# Reshaping an antibody Fv against a bacterial YCII-related protein

The starting design is an antibody Fv modelled against a bacterial YCII-related domain-containing protein. Every structure and outcome here is a computed prediction, and no binding has been measured.

Target: MPQYAAIIYASDVDPTRPEAADLMKDYNEFGEGARAVIRGGAALYPTATATTVRVTGGKGGDLVTSDGPYAETKEALTGFYLLECADLDEAVKVAARIPGAWDGAIEVRPVVDFGQ

Starting design: VH: QVQLQESGPGLVKPSETLSLTCTVSGGSISTKYVSWGWIRQPPGKGLEWIGSIDYERETSYNPSLKSRVTISVDTSKNQFSLKMNSMTAADTAVYYCARQEPFFSKFNPFGVSLAFAYWGQGTLVTVSS VL: QSALTQPPSVSGAPGQRVAISCTGSSANIGFENGIHWYQQLPRTAPKLLIYGNDERPSGVPDRFSGSQSGTSASLVITGLQPEDEADYFCQSFDLSTRLSVFGTGTKVTVL

Here is the predicted structure of the unmutated complex.
């Protein structure tokens, strides 16, 4: 059965803070309702915790790091799910129930499957 | 490996203030996203959460104890402390310090819950005249 | 009362299965947040045994398992061993208030 990444772009909130409790409740309800198709996922800490890594000069070149996310966008990458669905239509219907779809967007992309 | 050790007096007089310190080793008291908590256990009885302090120095306290409890951090000594006023015989217990960590289900990665992942050995505090 | 209630004791022979319930209101258990379980061996500090209803930390044997249904959570020990004789506590966490609550505790006796 195919797998899809559901990549969440939404408000850059800290999921561990009391202010996020209602939003996290919505994510918990999604997770329980979609448990049969979820194969993995992670919530990410806010973009302020990010470190962006580059190597200049190609393979074996100089390590360069900077604080913050690679892309500074209105809607930040806040997390993802790995979904196992029959097809893209099913994956899109599942992704529409992710709370990040309501105030942001979910990018649904097929996962490469070298065994199929 | 994170280790915690309680220290302080084993005997406290009624109406006096208990002061306990937890020394953290193998890790930093300033570790982001963790909390540091105090839990007590009267002899032969269950566990009671007293309170916690998070990495941003925000405190939370058991509502039944809140009026007489203060938890604080000393980053220079890598320690956090419990102060409990107006001790009575009912406060006789083993006192534990612990590190709370966020745990997430792989099915609900946005469902954070704090659990006490590392514990000190405990120290008995007796309240007696 | 919003306490997490556990049976005071359960017992079993070596090799048997025992189950420990943890019962509260939907507000206290926080089914979306999960229930954690601790083992306390005699004269020792508690140790995290199960988190998030059913997840085992590294190093915890797979004979320990957890589940949740309705307003109740359960810890199950299969293949009961003498070293499992201990007190077991459930615990909840409420993110909005940041309050933690422990269950009343269950003594497991190995016969």
């Amino acid at each position: 059965m195919p797998q899809y990444a559901a990549i969440i772009y939404a408000s850059d909130v800290d999921p561990t803070r009391p202010e996020a409790a209602d939003l996290m409740k919505d994510y918990n309800e999604f997770g329980e309702g979609a448990r049969a198709v979820i194969r993995g996922g992670a919530a990410l800490y806010p973009t302020a915790t990010a470190t962006t890594v580059r190597v200049t000069g190609g393979k074996g070149g100089d390590l360069v790091t900077s604080d913050g996310p690679y892309a500074e966008t209105k809607e930040a990458l806040t997390g993802f799910y790995l979904l196992e669905c029959a097809d893209l239509d099913e994956a899109v219907k599942v992704a529409a129930r992710i709370p990040g779809a309501w105030d942001g967007a979910i990018e649904v992309r097929p996962v490469v499957d070298f065994g199929q | 490996q994170v280790q915690l050790q309680e220290s302080g007096p084993g005997l406290v007089k009624p109406s006096e203030t208990l002061s306990l310190t937890c020394t953290v080793s193998g890790g930093s008291i300033s570790t982001k996203y963790v909390s540091w908590g105090w839990i007590r256990q009267p002899p032969g009885k269950g566990l009671e959460w007293i309170g916690s302090i998070d990495y941003e120095r925000e405190t939370s306290y058991n509502p039944s104890l809140k009026s007489r409890v203060t938890i604080s951090v000393d980053t220079s000594k890598n320690q956090f402390s419990l102060k409990m006023n107006s001790m009575t015989a009912a406060d006789t217990a083993v006192y534990y310090c612990a590190r709370q960590e966020p745990f997430f289900s792989k099915f609900n990665p946005f469902g954070v819950s704090l659990a006490f992942a590392y514990w000190g050995q405990g120290t008995l505090v007796t309240v007696s005249s | 009362q919003s306490a997490l209630t556990q049976p005071p004791s359960v017992s079993g022979a070596p090799g048997q299965r025992v189950a420990i319930s943890c019962t509260g209101s939907s507000a206290n258990i926080g089914f979306e947040n999960g229930i954690h379980w601790y083992q306390q061996l005699p004269r020792t500090a508690p140790k995290l045994l199960i988190y998030g209803n059913d997840e085992r930390p590294s190093g915890v044997p797979d004979r320990f398992s957890g589940s949740q249904s309705g307003t109740s959570a359960s810890l199950v020990i299969t293949g009961l061993q003498p070293e499992d004789e201990a007190d077991y506590f459930c615990q909840s966490f409420d993110l909005s208030t940041r309050l933690s609550v422990f269950g009343t505790g269950t003594k497991v006796t190995v016969l």

Numbering is sequential along each chain. Binder residues carry VH or VL, and unprefixed residues belong to the target.

CDR-H3 sits at the centre. VH F110 nestles among the target's I8, M24, Y27, A43, T78 and Y81, while VH P109 lies along the strand bearing G41 and A42. VH D54 and VH E56 form salt bridges with the target's loop residue R17, which VL L95 also touches. VL D54 pairs with R35.

## Trial 1: VH Y55→F + VH F104→Y

Q: What happens to predicted binding with these changes?

A: Nothing really; it is roughly unchanged. VH F55 lacks tyrosine's hydroxyl and loses a faint contact with D14, while VH Y104 only grazes T16 and Y45. Neither position seems to contribute much here. The starting design remains the incumbent, the best so far and the basis for the next trial.

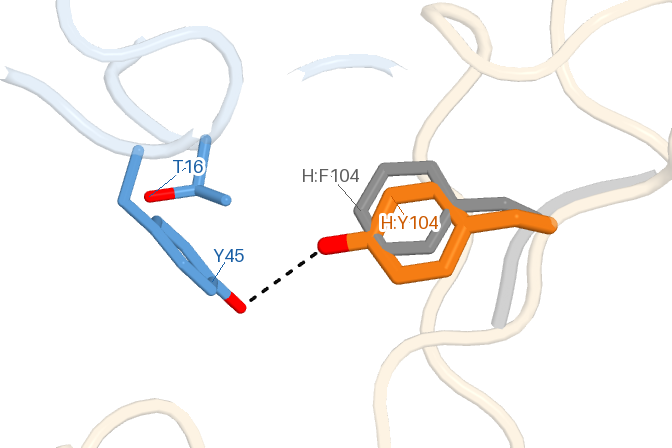
VH F104→Y near T16 and Y45, with the old side chain gray, the new one orange and target residues blue. Dashes in these pictures mark polar contacts in a single prediction; the text goes by what most predictions agree on, which may be fewer bonds.

## Trial 2: VH F107→W + VH F110→M + VH G111→V

Q: True or false: this variant is predicted to bind less well than the incumbent.

A: False; it is predicted to bind better and becomes the incumbent. VH V111 replaces glycine's backbone hydrogen bond to N28 with packing against Y27 and N28. Flexible VH M110 keeps I8, Y27, A43 and Y81, trading M24 and T78 for G79. VH W107 keeps R35 but leaves I38, and elsewhere VH Y55 gains a hydrogen bond to D14. Better nonpolar fit may explain the gain, though no change is isolated.

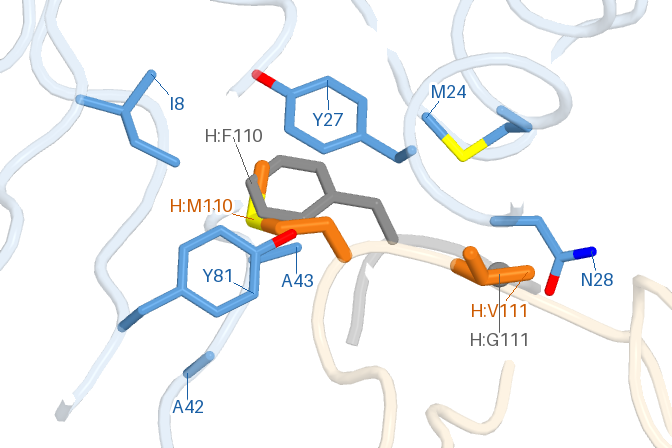
VH F110→M + VH G111→V among I8, Y27, N28, A43 and Y81.

## Trial 3: VH Y55→F + VH P109→V

Q: Say whether this pair hurts or helps predicted binding.

A: It hurts, and the incumbent stays. This time, removing the VH Y55 hydroxyl costs a hydrogen bond to D14. VH V109 preserves proline's packing against G41, A42 and Y81 but loses its backbone hydrogen bond with A43. Either loss could be responsible.

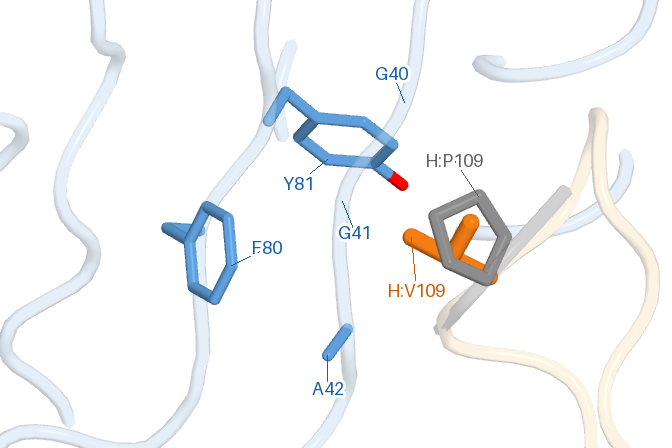
VH P109→V beside G41, A42 and Y81.

## Trial 4: VH F104→L + VH P109→L

Q: True or false: these leucines alter predicted binding very little.

A: True, so neither is kept. VH L104 touches A42 as well as A43. VH L109 gives up A42 and Y81, lies against G40 and G41, and retains the backbone bond with A43. That bond may matter more than the proline ring itself.

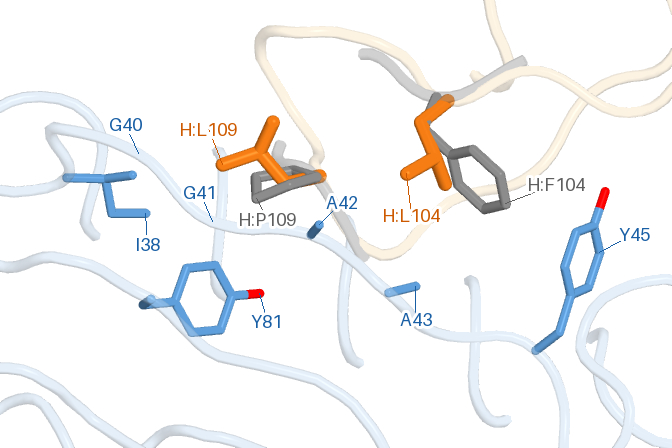
VH P109→L + VH F104→L along G40, G41, A42 and A43.

## Trial 5: VH Y33→H + VH D54→S

Q: Do these changes damage the interface?

A: No, predicted binding benefits greatly, and this becomes the incumbent. VH H33 exchanges tyrosine's broad packing for a hydrogen bond to D14, still touching Y45, while VH Y55 releases D14. VH S54 surrenders the R17 salt bridge, but VH E56 regains its own. VH N108 also gains hydrogen bonds to Y81 and the Y27 backbone. Together, the changes appear to allow a better polar network.

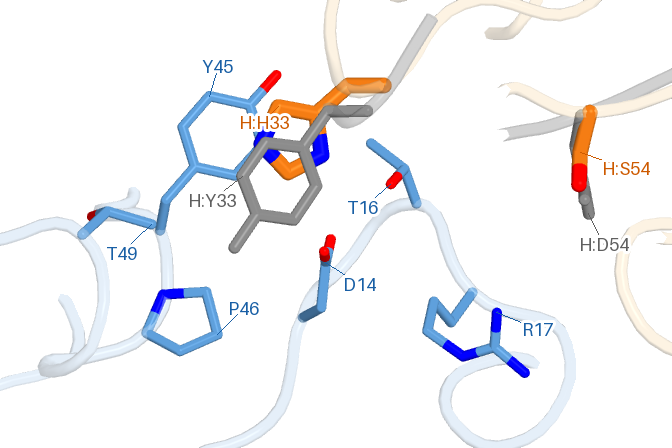
VH Y33→H + VH D54→S near D14, R17 and Y45.

## Trial 6: VH E58→Q + VL S96→G + VL R98→M

Q: What happens to binding if we make these changes?

A: It is predicted to get much weaker, so the incumbent stands. Neutral VH Q58 loses glutamate's salt bridge with R17, and VH H33 loses its bond to D14. VL M98 still touches P18 and removes a positive charge near R17, apparently too little compensation. VL G96, like the serine, is marginal to the interface.

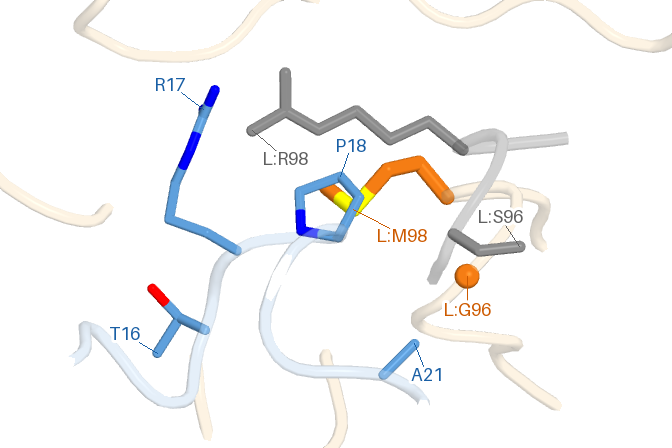
VL R98→M + VL S96→G beside R17, P18 and A21.

## Trial 7: VH P102→G + VH P109→T + VL L95→T

Q: True or false: with these changes, predicted binding falls short of the incumbent's.

A: True, by a wide margin, and they are dropped. The incumbent rests VH P102 against T16, VH P109 on the target strand, and VL L95 against R17, P18 and A21. The variant cannot be placed reliably, so its contacts are unknown. Removing both prolines may loosen CDR-H3.

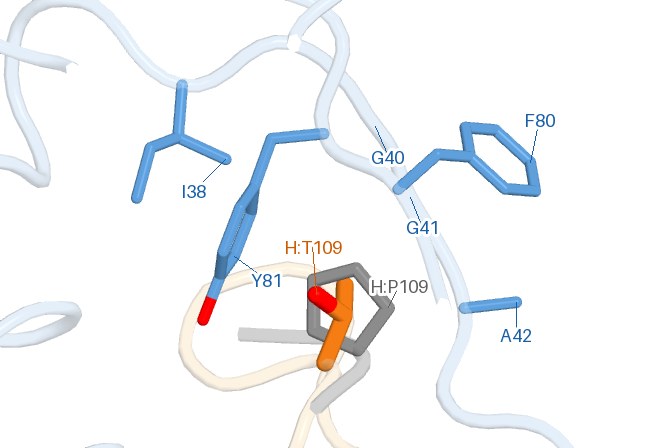
VH P109→T with G40, G41 and Y81.

## Trial 8: VH H33→R + VH E56→L + VL E32→Q

Q: Say whether this combination hurts or helps modelled binding.

A: It hurts badly and is discarded. VH R33 touches Y45 but misses histidine's hydrogen bond to D14. VH L56 forfeits the salt bridge with R17, and VL Q32 the one with K25. Removing acids that face basic target residues probably contributes.

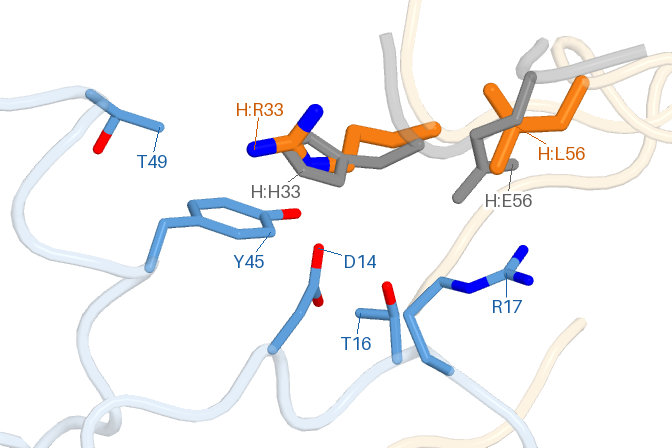
VH H33→R + VH E56→L near D14, R17 and Y45.

## Trial 9: VH M110→R + VL L95→F

Q: True or false: compared with the incumbent, this pair makes little difference.

A: False; predicted binding deteriorates sharply, and the incumbent holds. VH R110 keeps most of methionine's neighbours and bonds to the T78 backbone, but a charge in this largely nonpolar pocket is probably costly. VL F95 leaves P18 and reaches T16, A20 and M24. The hydrogen bonds from VH H33 to D14 and VH P109 to A43 also disappear.

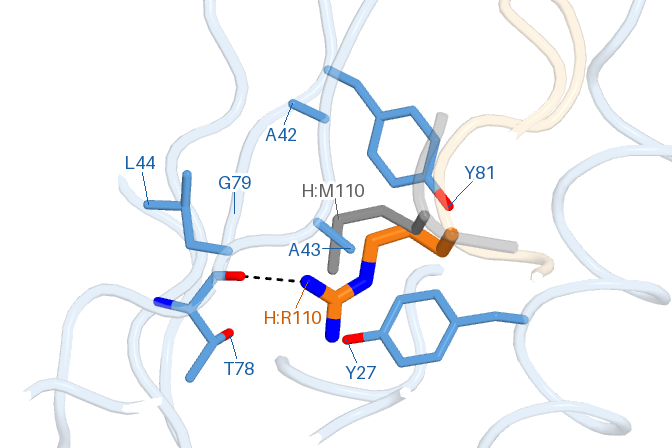
VH M110→R among Y27, A43, T78 and Y81.

## Trial 10: VH Y55→M + VH L114→N

Q: Can you tell whether these changes damage the interface?

A: Yes, binding is expected to suffer, so neither is kept. VH M55 loses only a glancing contact with D14, whereas polar VH N114 abandons leucine's packing against T16. The latter seems the likelier cause, though this trial cannot separate them.

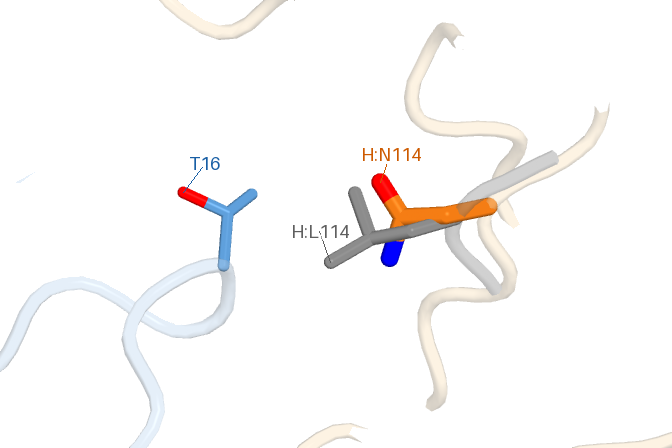
VH L114→N beside T16.

## Trial 11: VH P109→F + VH V111→A + VH L114→R

Q: What happens to binding with this version of CDR-H3?

A: Predicted binding gets far weaker, and the incumbent remains. VH F109 still lies on the strand but lacks the backbone bond with A43. Shorter VH A111 loses valine's hold on Y27 and N28, and VH R114 merely brushes T16. These losses plausibly add up.

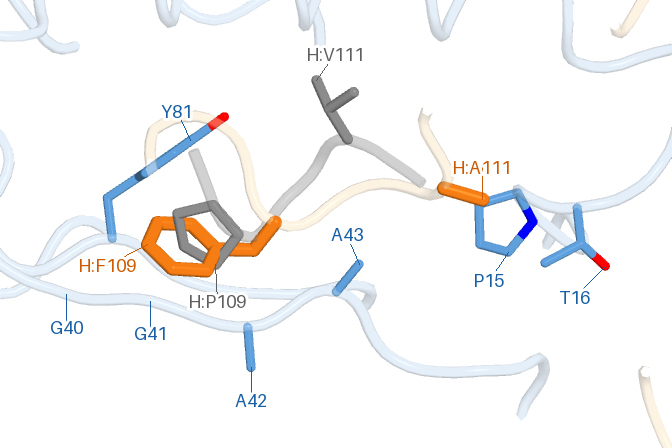
VH P109→F + VH V111→A with G41, A42, A43 and Y81.

## Trial 12: VH E58→A + VL R98→T

Q: True or false: this variant no longer matches the incumbent's predicted binding.

A: True; it is predicted to bind far less well and is set aside. VH A58 cannot form a salt bridge with R17, and the bond from VH H33 to D14 goes too. VL T98 retains P18. As in trial 6, relieving the like-charge pairing at R17 does not appear to repay losing the glutamate.

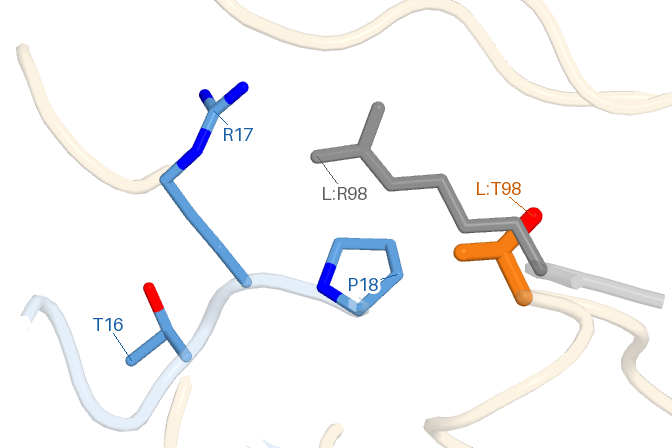
VL R98→T near T16, R17 and P18.

## Trial 13: VH P102→A + VH V111→I + VL L95→F

Q: Do these nonpolar changes hurt or help predicted binding?

A: They hurt greatly and are dropped. VH A102 has less contact with T16 than proline, VH I111 adds M24, and VL F95 shifts from R17 and P18 toward T16 and M24. VL D54 loses its salt bridge with R35. Extra bulk may displace the binder, but the contacts do not clearly explain so large a decline.

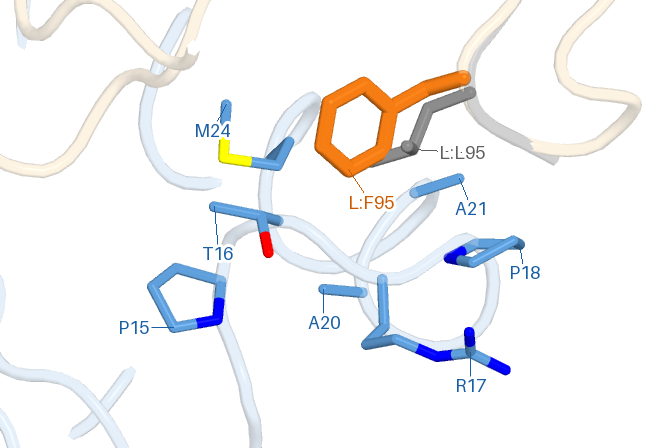
VL L95→F among T16, R17, P18, A21 and M24.

## Trial 14: VH N108→F + VL S96→W

Q: True or false: these aromatic side chains leave binding much as it is.

A: False; predicted binding deteriorates severely, and the incumbent stays. No trustworthy arrangement of the complex emerges. Phenylalanine's side chain cannot hydrogen-bond to Y27 and Y81 as VH N108 does, and tryptophan may crowd P18 and A21, which VL S96 only skims. Both explanations are conjecture.

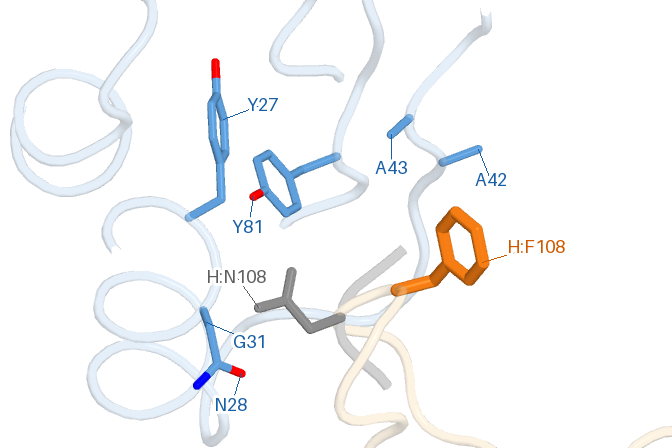
VH N108→F with Y27, N28 and Y81.

## Trial 15: VH H33→N + VL L95→N

Q: Would these asparagines damage the interface?

A: Yes, binding is expected to suffer heavily, so both are rejected. VH N33 keeps Y45 but loses the D14 bond. Polar VL N95 touches M24 instead of R17, P18 and A21, and VH N108 trades its bonds to Y27 and Y81 for N28. The disturbance seems to spread beyond the changed sites.

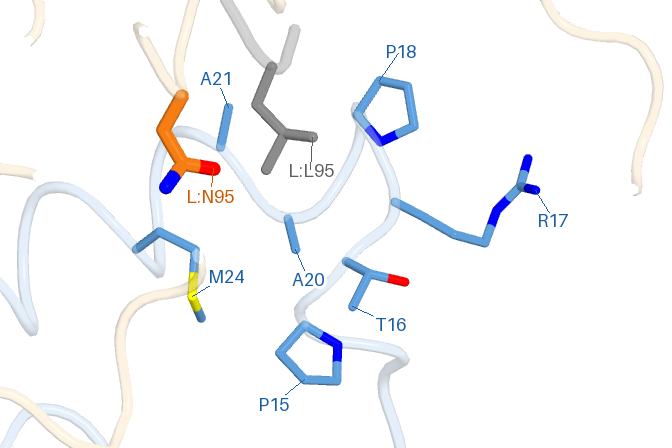
VL L95→N near R17, P18, A21 and M24.

## Trial 16: VL N33→D + VL L95→F

Q: What happens to binding if we go with this pair?

A: It is computed to be much weaker, leaving the incumbent in place. VL D33, like the asparagine, hardly meets the target. VL F95 leaves R17 and P18 for T16, A20 and M24, and VH N108 again loses its bonds to Y27 and Y81. Every variant with this phenylalanine fares poorly, which suggests a poor fit, although it is never tested alone.

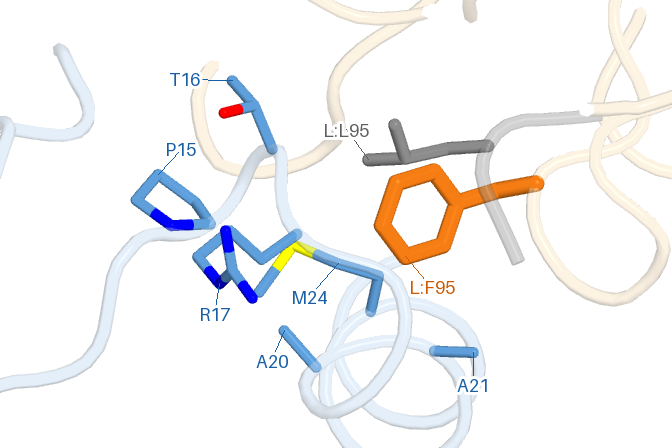
VL L95→F near T16, A20, A21 and M24, with the old binder laid onto the new pose.

## Trial 17: VH W107→F + VH F116→Y

Q: True or false: this variant is predicted to bind less well than the incumbent.

A: False; it is predicted to bind better and becomes the incumbent. VH F107, the starting residue restored, keeps R35 while giving up tryptophan's contacts with the target's G31 and E32. VH Y116, like the phenylalanine before it, makes no lasting target contact. VH E56 adds packing against R17, but the contacts offer no clear reason for the gain.

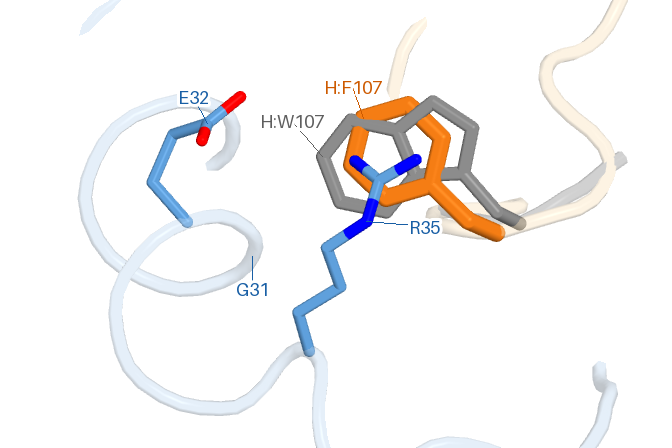
VH W107→F beside the target's G31, E32 and R35.

## What this target wants from a binder

The best design comes from trial 17 and is predicted to bind far better than the start, with a confidently modelled interface. It carries VH Y33→H + VH D54→S + VH F110→M + VH G111→V + VH F116→Y.

Final design: VH: QVQLQESGPGLVKPSETLSLTCTVSGGSISTKHVSWGWIRQPPGKGLEWIGSISYERETSYNPSLKSRVTISVDTSKNQFSLKMNSMTAADTAVYYCARQEPFFSKFNPMVVSLAYAYWGQGTLVTVSS VL: QSALTQPPSVSGAPGQRVAISCTGSSANIGFENGIHWYQQLPRTAPKLLIYGNDERPSGVPDRFSGSQSGTSASLVITGLQPEDEADYFCQSFDLSTRLSVFGTGTKVTVL

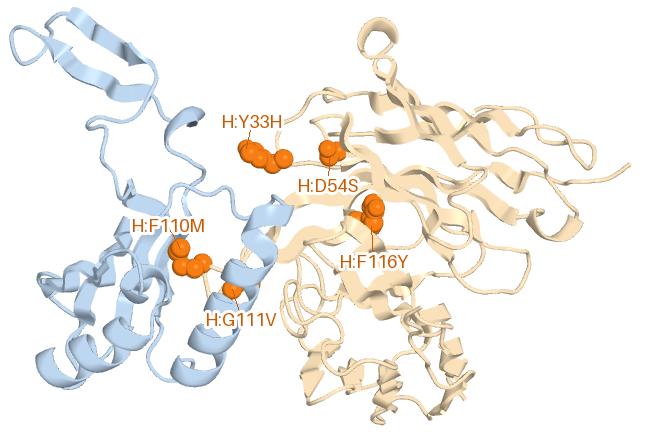
The final complex, with the target pale blue, the binder pale orange and side chains that differ from the start as orange spheres.

Since changes always come in groups, preferences at single positions are inferences. At the centre, the predictions favor nonpolar side chains: VH M110 in the pocket of I8, Y27, A43 and Y81, VH V111 against the helix at Y27 and N28, and VH L114 against T16. VH N108 supplies hydrogen bonds to Y27 and Y81. VH position 109 should preserve the backbone bond with A43, as proline and leucine do.

Around this core, the predictions favor VH H33 bonding to D14, acidic VH E56 and VH E58 facing R17, and VL D54 pairing with R35, which VH F107 also touches. Leucine suits VL position 95, against R17, P18 and A21.

They disfavor a charge in the central pocket, removing the glutamates near R17, replacing VH H33 with arginine or asparagine, and aromatic or polar replacements for VL L95. Touching more of the target does not by itself improve predicted binding, especially when these hydrogen bonds and salt bridges are lost in exchange.